Biochemist: The target is the ATP-dependent Clp protease adaptor ClpS from Chloroflexota, possibly just one domain: MTMEGGTSQRTTPAEVHETSSGRSDRWAVVLLDDEHHSMNYVIWALLKTIPEMSTADASLVMLEAHNTGKGVVTLCGRDLAMSYRNALRVLQLGCEVETGW

The starting nanobody, numbered sequentially along its chain, is: EVQLVESGGGLVQTGGSLRLSCTASGSISSFLYMGWYRQVPGTQYELVAGILPDGGILYEDSVKGRFTISRDNAKNTLYLQMNSLKPEDTGMYYCAGFTKSEYRFSWGQGTQVTVSS

Here is the predicted structure of the unmutated complex.
Amino acid sequence: MTMEGGTSQRTTPAEVHETSSGRSDRWAVVLLDDEHHSMNYVIWALLKTIPEMSTADASLVMLEAHNTGKGVVTLCGRDLAMSYRNALRVLQLGCEVETGW
Amino acid sequence: EVQLVESGGGLVQTGGSLRLSCTASGSISSFLYMGWYRQVPGTQYELVAGILPDGGILYEDSVKGRFTISRDNAKNTLYLQMNSLKPEDTGMYYCAGFTKSEYRFSWGQGTQVTVSS
Repeated sequence: MTMEGGTSQRTTPAEVHETSSGRSDRWAVVLLDDEHHSMNYVIWALLKTIPEMSTADASLVMLEAHNTGKGVVTLCGRDLAMSYRNALRVLQLGCEVETGW
Repeated sequence: EVQLVESGGGLVQTGGSLRLSCTASGSISSFLYMGWYRQVPGTQYELVAGILPDGGILYEDSVKGRFTISRDNAKNTLYLQMNSLKPEDTGMYYCAGFTKSEYRFSWGQGTQVTVSS
């Protein structure tokens, strides 16, 4: 689907742990469940905001947010995570950043 | 790796019906999420319908009431019953599923649906 290969694989959230240095440099952008926007709006918003995200990745995030209340959009540095959160909030999606991922 | 193969596409007139089938090479019960996507070439893929782990079902608004997604674990098959078809339903339809054990989203090769006026 995304790279036209028909298969997409993501790193699981459980594979991201705190570093042994006692501070995580990994920040998670987390999408919250959205009852006001269509599935394809959410997918579109993720694809617009996150440059390397595939349709498969965006679909999984949206489905996890719906199914569990939270979907991990991406893991990145603090400033970039806050930038992504702000951009998604401008698109009227509930979104938080979390450390310790 | 589980592979997905779609079938059942074709040419049909407006108002017609088609039933798409998606057969998995491994157990379909291993998928946490399953669904159908469609694309007109040059456009973004669109999620048409999905099945959640608890059996909940999601539909894109324009197909609600016309399309029915279902899963038959005994036949290892995901279905999309498409009724009251419209020209705007034309596209390549893909079956997709996510397995949590491999953390992998798998897609089929697609089946063409063409709805004539």

Where is the site?

Structural biologist: It spans the target's helical residues between M39 and N67 and its N-terminal loop, E4 to T12. The nanobody meets them with its framework and all three CDRs. Every structure and binding outcome here is computed, not measured.

Biochemist: The first round is Y33K/Y103L/R104Y. How does it fare?

Structural biologist: It ranks far lower than the start. Originally, CDR1's Y33 lies against the target's L60 and L63 and hydrogen-bonds to E64 and N67, while CDR3's Y103 and R104 touch the target loop. The variant has no reliable pose, and the edits' effects can't be separated.

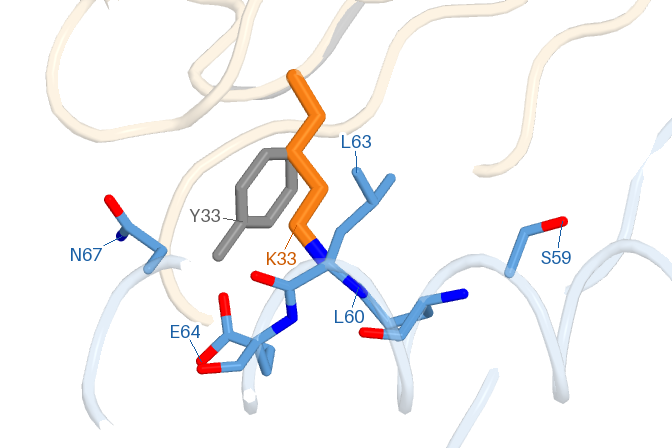
Y33K overlaid on the starting pose near target L60, L63, E64 and N67, with the old side chain gray, the new orange and the target blue. Only one of the repeated predictions is pictured each time, with dashes for its possible hydrogen bonds; the text goes by what most predictions agree on, which may be fewer bonds.

Biochemist: What about Y103G?

Structural biologist: It is predicted to be deleterious. The tyrosine rests on target T11 and T12, whereas glycine makes no lasting contact. The ring probably helps hold that loop.

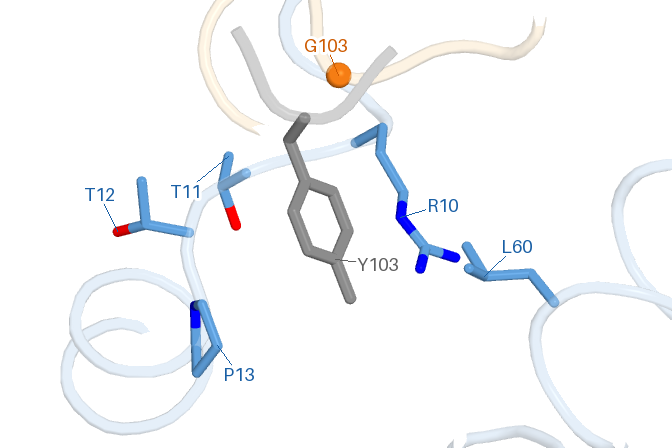
Y103G beside target T11 and T12.

Biochemist: And Y33F?

Structural biologist: It ranks far worse, with no dependable pose. Only the hydroxyl is removed, which suggests that its hydrogen bonds to target E64 and N67 matter greatly.

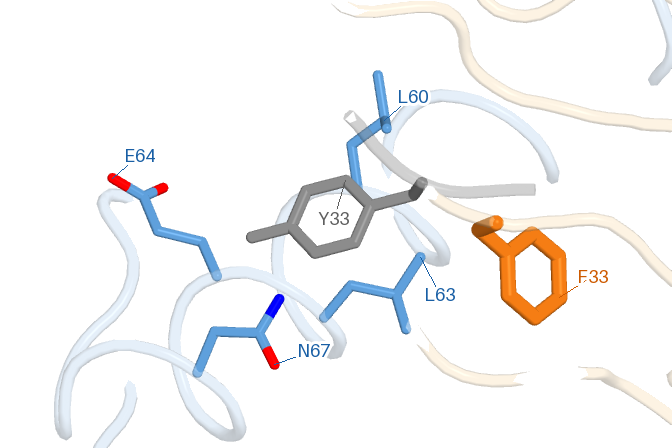
Y33F with target L60, L63, E64 and N67.

Biochemist: What does S106F do in CDR3?

Structural biologist: It is predicted to be neutral, so the start remains the incumbent. Serine only grazes target G6 and T7, and phenylalanine finds no steady partner. Binder L52 also loses contact with target H66, at no evident cost.

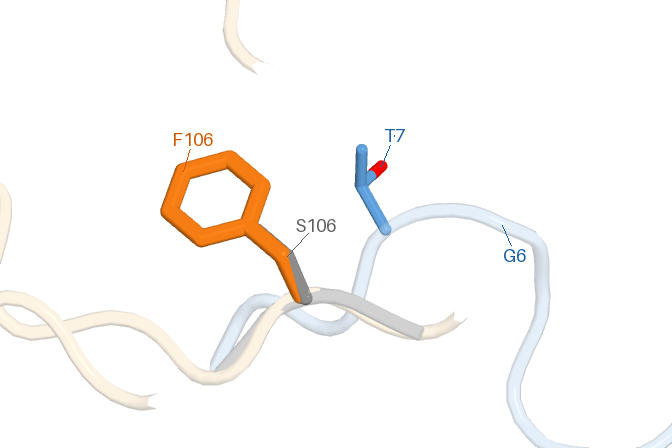
S106F near target G6 and T7.

Biochemist: How does R104L compare?

Structural biologist: It is computed to be strongly unfavorable. Arginine lies against target T7, but with leucine the complex can't be placed confidently. This spot may prefer a long, charged side chain, though that contact hardly explains so large a drop.

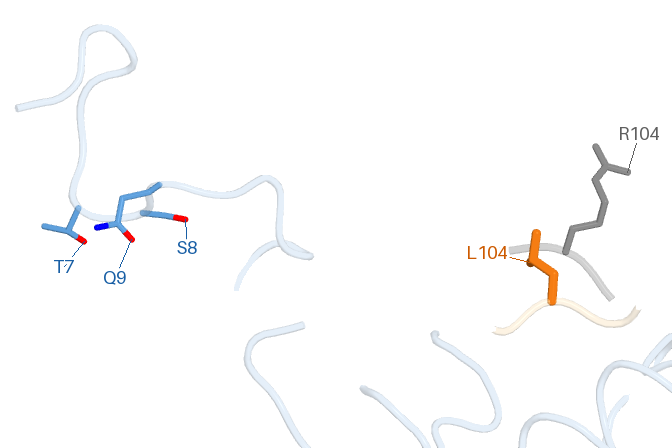
R104L beside target T7, S8 and Q9.

Biochemist: Next comes L58P/F98L/Y103F.

Structural biologist: That ranks far lower and leaves the pose uncertain. In the incumbent, CDR2's L58 contacts target M39 and H66, CDR3's F98 meets L60, and Y103 meets T11 and T12. Proline might distort the strand, but no edit is isolated.

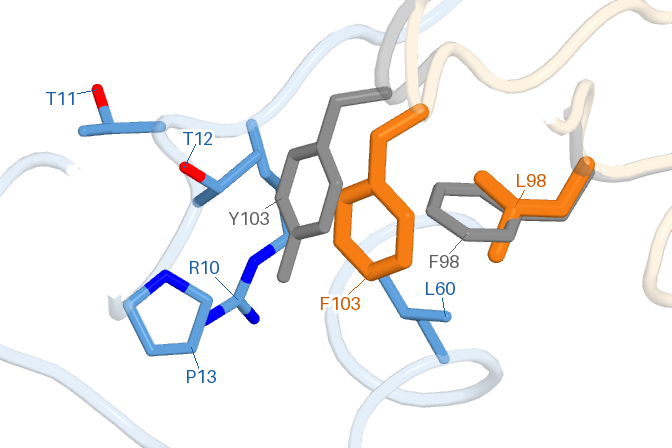
Y103F and F98L overlaid on the incumbent's pose near target T11, T12 and L60.

Biochemist: And P53D/Y103N/F105L?

Structural biologist: The set is predicted to be strongly deleterious, without a trustworthy pose. CDR2's P53 normally touches target N67, while CDR3's F105 covers A56 and L60 and pairs its backbone with S8. Losing those contacts, or Y103's, could contribute.

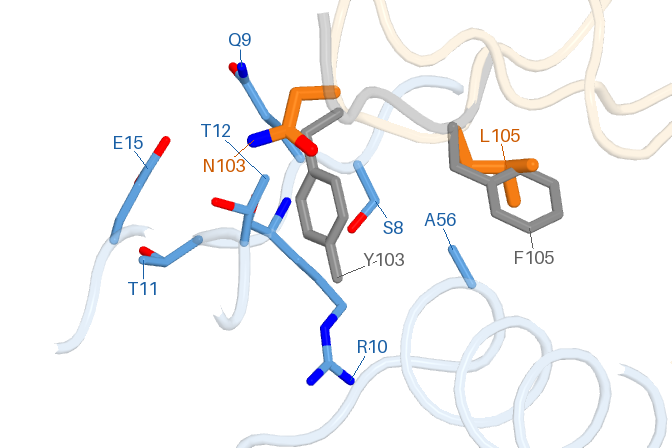
F105L and Y103N overlaid on the incumbent's pose near target S8, T11, T12 and A56.

Biochemist: What happens with F98Y/Y103R/F105W?

Structural biologist: It ranks about level and isn't kept. Y98 still meets target L60, while R103 leaves T11 and T12 and just brushes E15. W105 gives up the backbone pairing with S8 but keeps A56 and L60, reaches L63 and hydrogen-bonds to A56's backbone. Gains and losses may cancel.

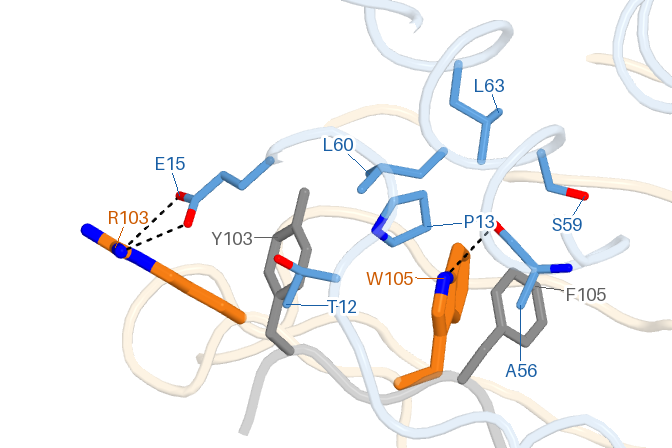
F105W and Y103R with target E15, A56, L60 and L63.

Biochemist: How about L32D/Y33L/Y103E?

Structural biologist: It ranks far worse, and no convincing pose emerges. CDR1's L32 only skims target E64, where aspartate could be repelled. The tyrosines facing E64 and T11 both go too, so the cause is unresolved.

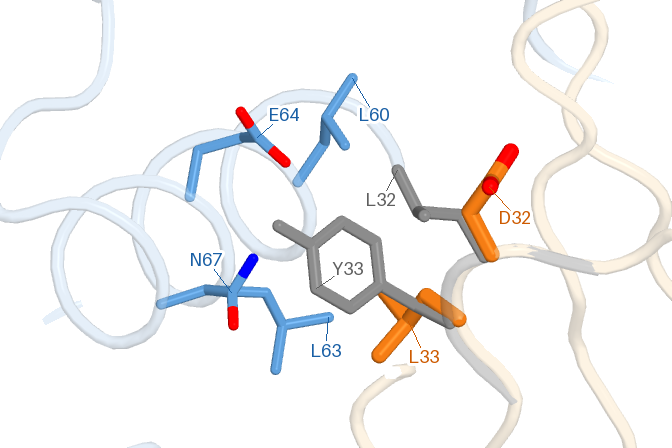
Y33L and L32D overlaid on the incumbent's pose near target L60, E64 and N67.

Biochemist: What does F105L do alone?

Structural biologist: It is computed to be highly unfavorable, with the pose unresolved. Leucine is hydrophobic too, but perhaps too small to cover target A56 and L60 as the ring does.

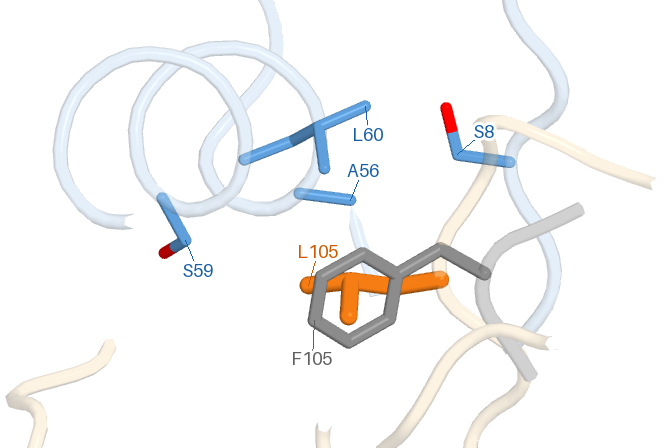
F105L overlaid on the incumbent's pose near target S8, A56 and L60.

Biochemist: And F105Y?

Structural biologist: That ranks far lower, with no reliable placement. A hydroxyl at the ring's tip may be poorly accommodated against target A56 and L60. Size alone seems an unlikely cause, since tryptophan is tolerated, albeit alongside other edits.

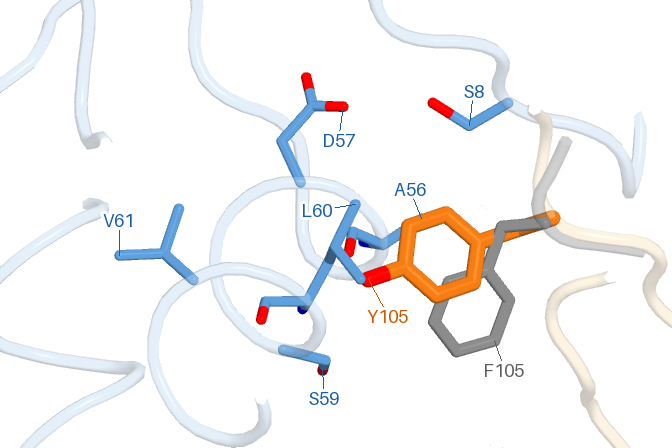
F105Y overlaid on the incumbent's pose near target A56, S59 and L60.

Biochemist: How does Y33E fare?

Structural biologist: It is predicted to be severely deleterious, and the pose is undefined. Glutamate presumably replaces neither the ring against target L60 and L63 nor the hydroxyl, and it brings negative charge toward E64.

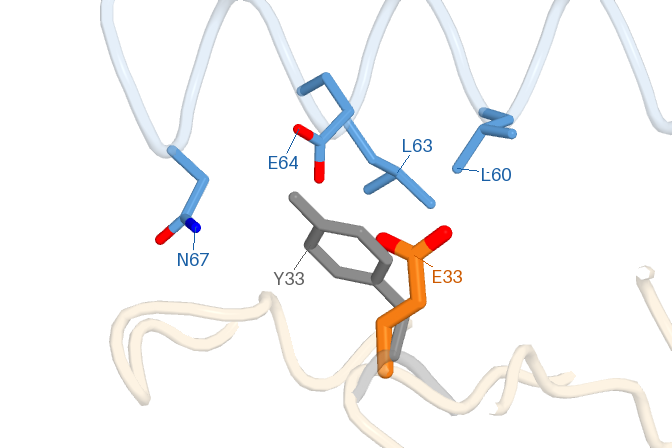
Y33E overlaid on the incumbent's pose near target L60, L63, E64 and N67.

Biochemist: What about F98Y alone?

Structural biologist: It ranks higher and becomes the incumbent. Tyrosine keeps target L60, adds contact with R10 and T12, and hydrogen-bonds to R10's backbone, plausibly tying the loop to the helix. Elsewhere, binder Y45 and G108 gain hydrogen bonds to the backbone of target M3 and G5, respectively. Binder Y103 reaches E15, while L52 loses H66.

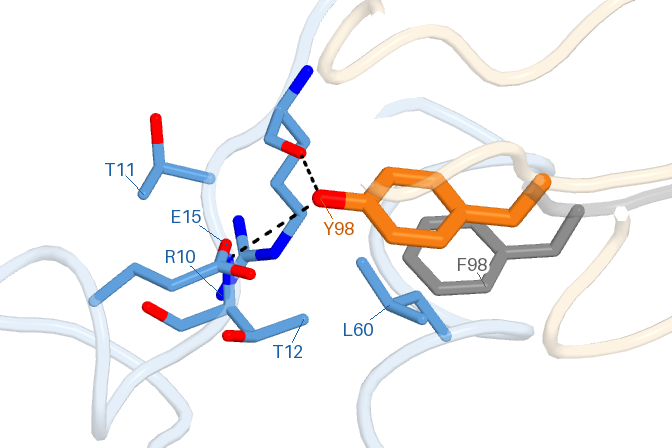
F98Y with target R10, T12 and L60.

Biochemist: On that background, what does M34L/G56K/R104K do?

Structural biologist: It is computed to be favorable, and all three edits carry forward. Binder positions 34 and 56 have no steady target contact before or after. R104 by now hydrogen-bonds to target T7, which lysine merely grazes. Binder W107 trades target M3 for T55, Y45 loses its M3 bond, and L47 loses I43. These contacts don't explain the gain or single out an edit.

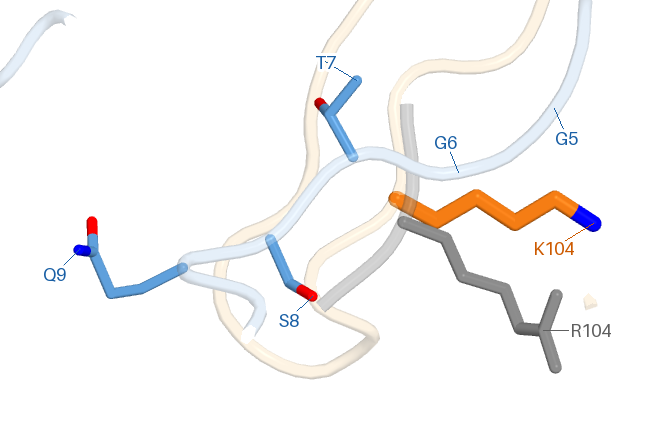
R104K beside target G6, T7 and S8.

Biochemist: Next is Y33F/L58M/F105A.

Structural biologist: It ranks far worse than the incumbent and lacks a credible pose. It removes the hydroxyl that bonds to target E64 and N67, alters the contact with M39 and H66, and strips the ring now against A56 and S59. Y33F's earlier result suggests it could suffice.

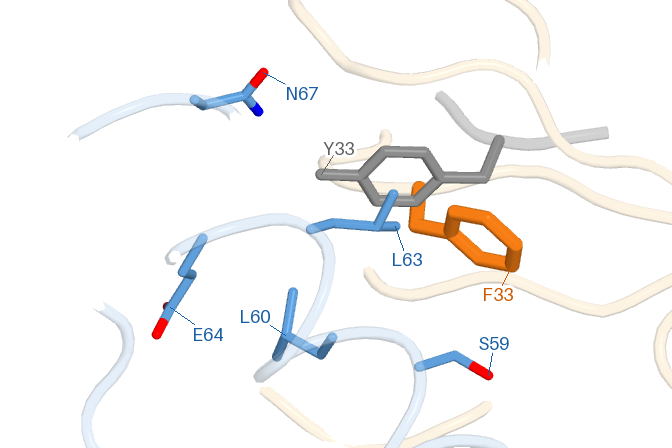
Y33F with target L60, L63, E64 and N67.

Biochemist: And L58P/Y59L/F105H?

Structural biologist: The combination is predicted to be strongly deleterious, with no settled pose. Binder Y59 only brushes target M39, but L58 sits against M39 and H66, and F105 against A56 and S59. Proline or the more polar histidine could be responsible; the round can't tell.

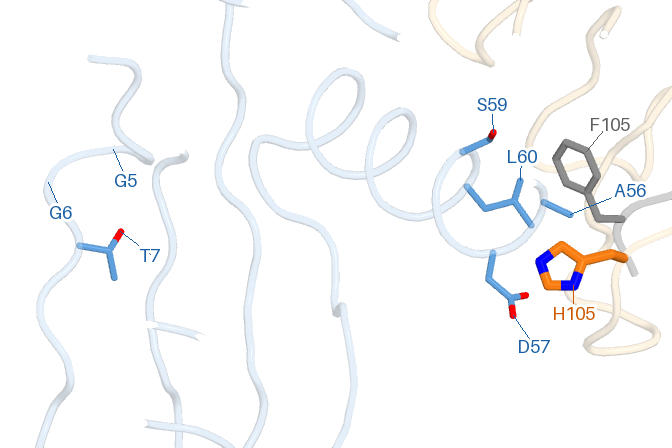
F105H near target A56, S59 and L60.

Biochemist: What does T99N do in CDR3?

Structural biologist: It ranks better and joins the incumbent. Neither threonine nor asparagine makes steady target contact, so the interface offers no explanation. An effect on CDR3's shape is only a guess.

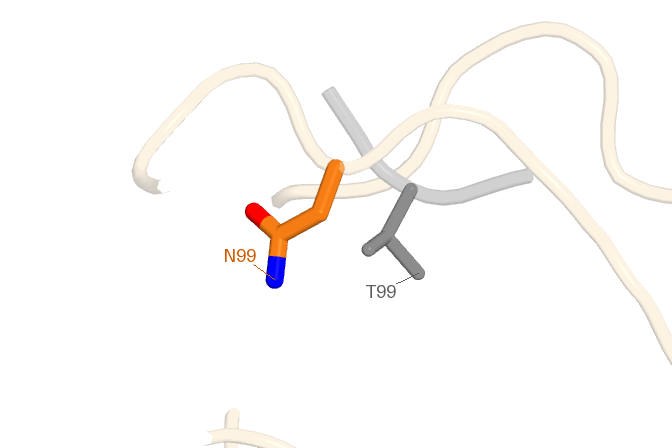
T99N, with no target residue close enough to be drawn.

Biochemist: How about L58Y?

Structural biologist: It is computed to be very unfavorable. Tyrosine keeps target M39 but loses H66. Binder D54 gains a hydrogen bond to H66, and Y37 and L52 pick up T55 and M39, respectively. However, binder Y33 loses L60 and E64, hydrogen bond included. The bulkier ring may shift the nanobody off that anchor.

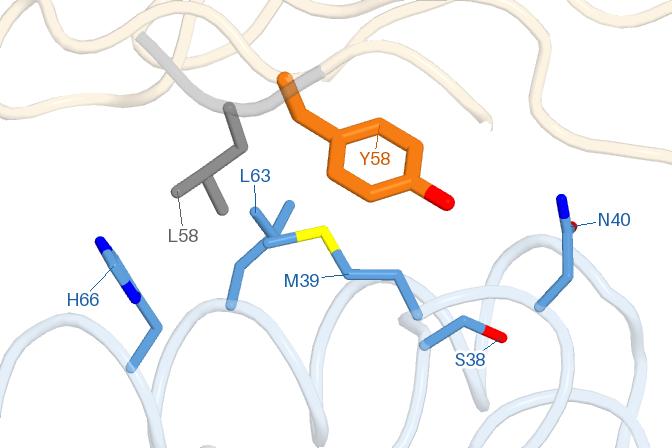
L58Y with target M39, L63 and H66.

Biochemist: Which design is best overall?

Structural biologist: The one carrying M34L/G56K/F98Y/T99N/R104K ranks far higher than the start and has a confidently predicted interface: EVQLVESGGGLVQTGGSLRLSCTASGSISSFLYLGWYRQVPGTQYELVAGILPDGKILYEDSVKGRFTISRDNAKNTLYLQMNSLKPEDTGMYYCAGYNKSEYKFSWGQGTQVTVSS

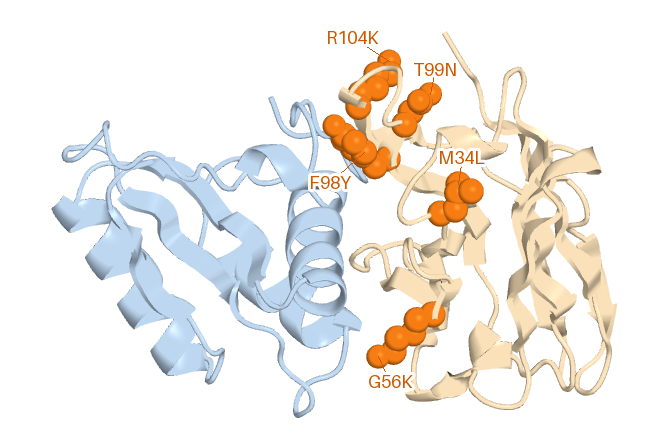
The final complex, with the target pale blue, the binder pale orange and side chains that differ from the start as orange spheres.

Biochemist: So what does this target want from a binder?

Structural biologist: The predictions favor aromatic side chains at the binder positions around target L60. Position 33 wants tyrosine, its ring on L60 and L63 and its hydroxyl bonding to E64 and N67. Tyrosine at 98 links L60 to R10's backbone. Phenylalanine at 105 covers A56 and L60, with tryptophan tolerated in one combination.

They also favor leucine at 58 against target M39 and H66, tyrosine at 103 against T11, and arginine or lysine at 104. Binder framework residues Y37, Q44 through L47, and W107 supply further contacts, though no round edits them. L34, K56 and N99 are retained without a clear structural reason.

The edits to avoid, by these predictions, are phenylalanine or glutamate at 33, tyrosine at 58, glycine at 103, leucine at 104, and leucine or tyrosine at 105. An added hydroxyl is favored at 98, where it appears to find a partner, but not at 105.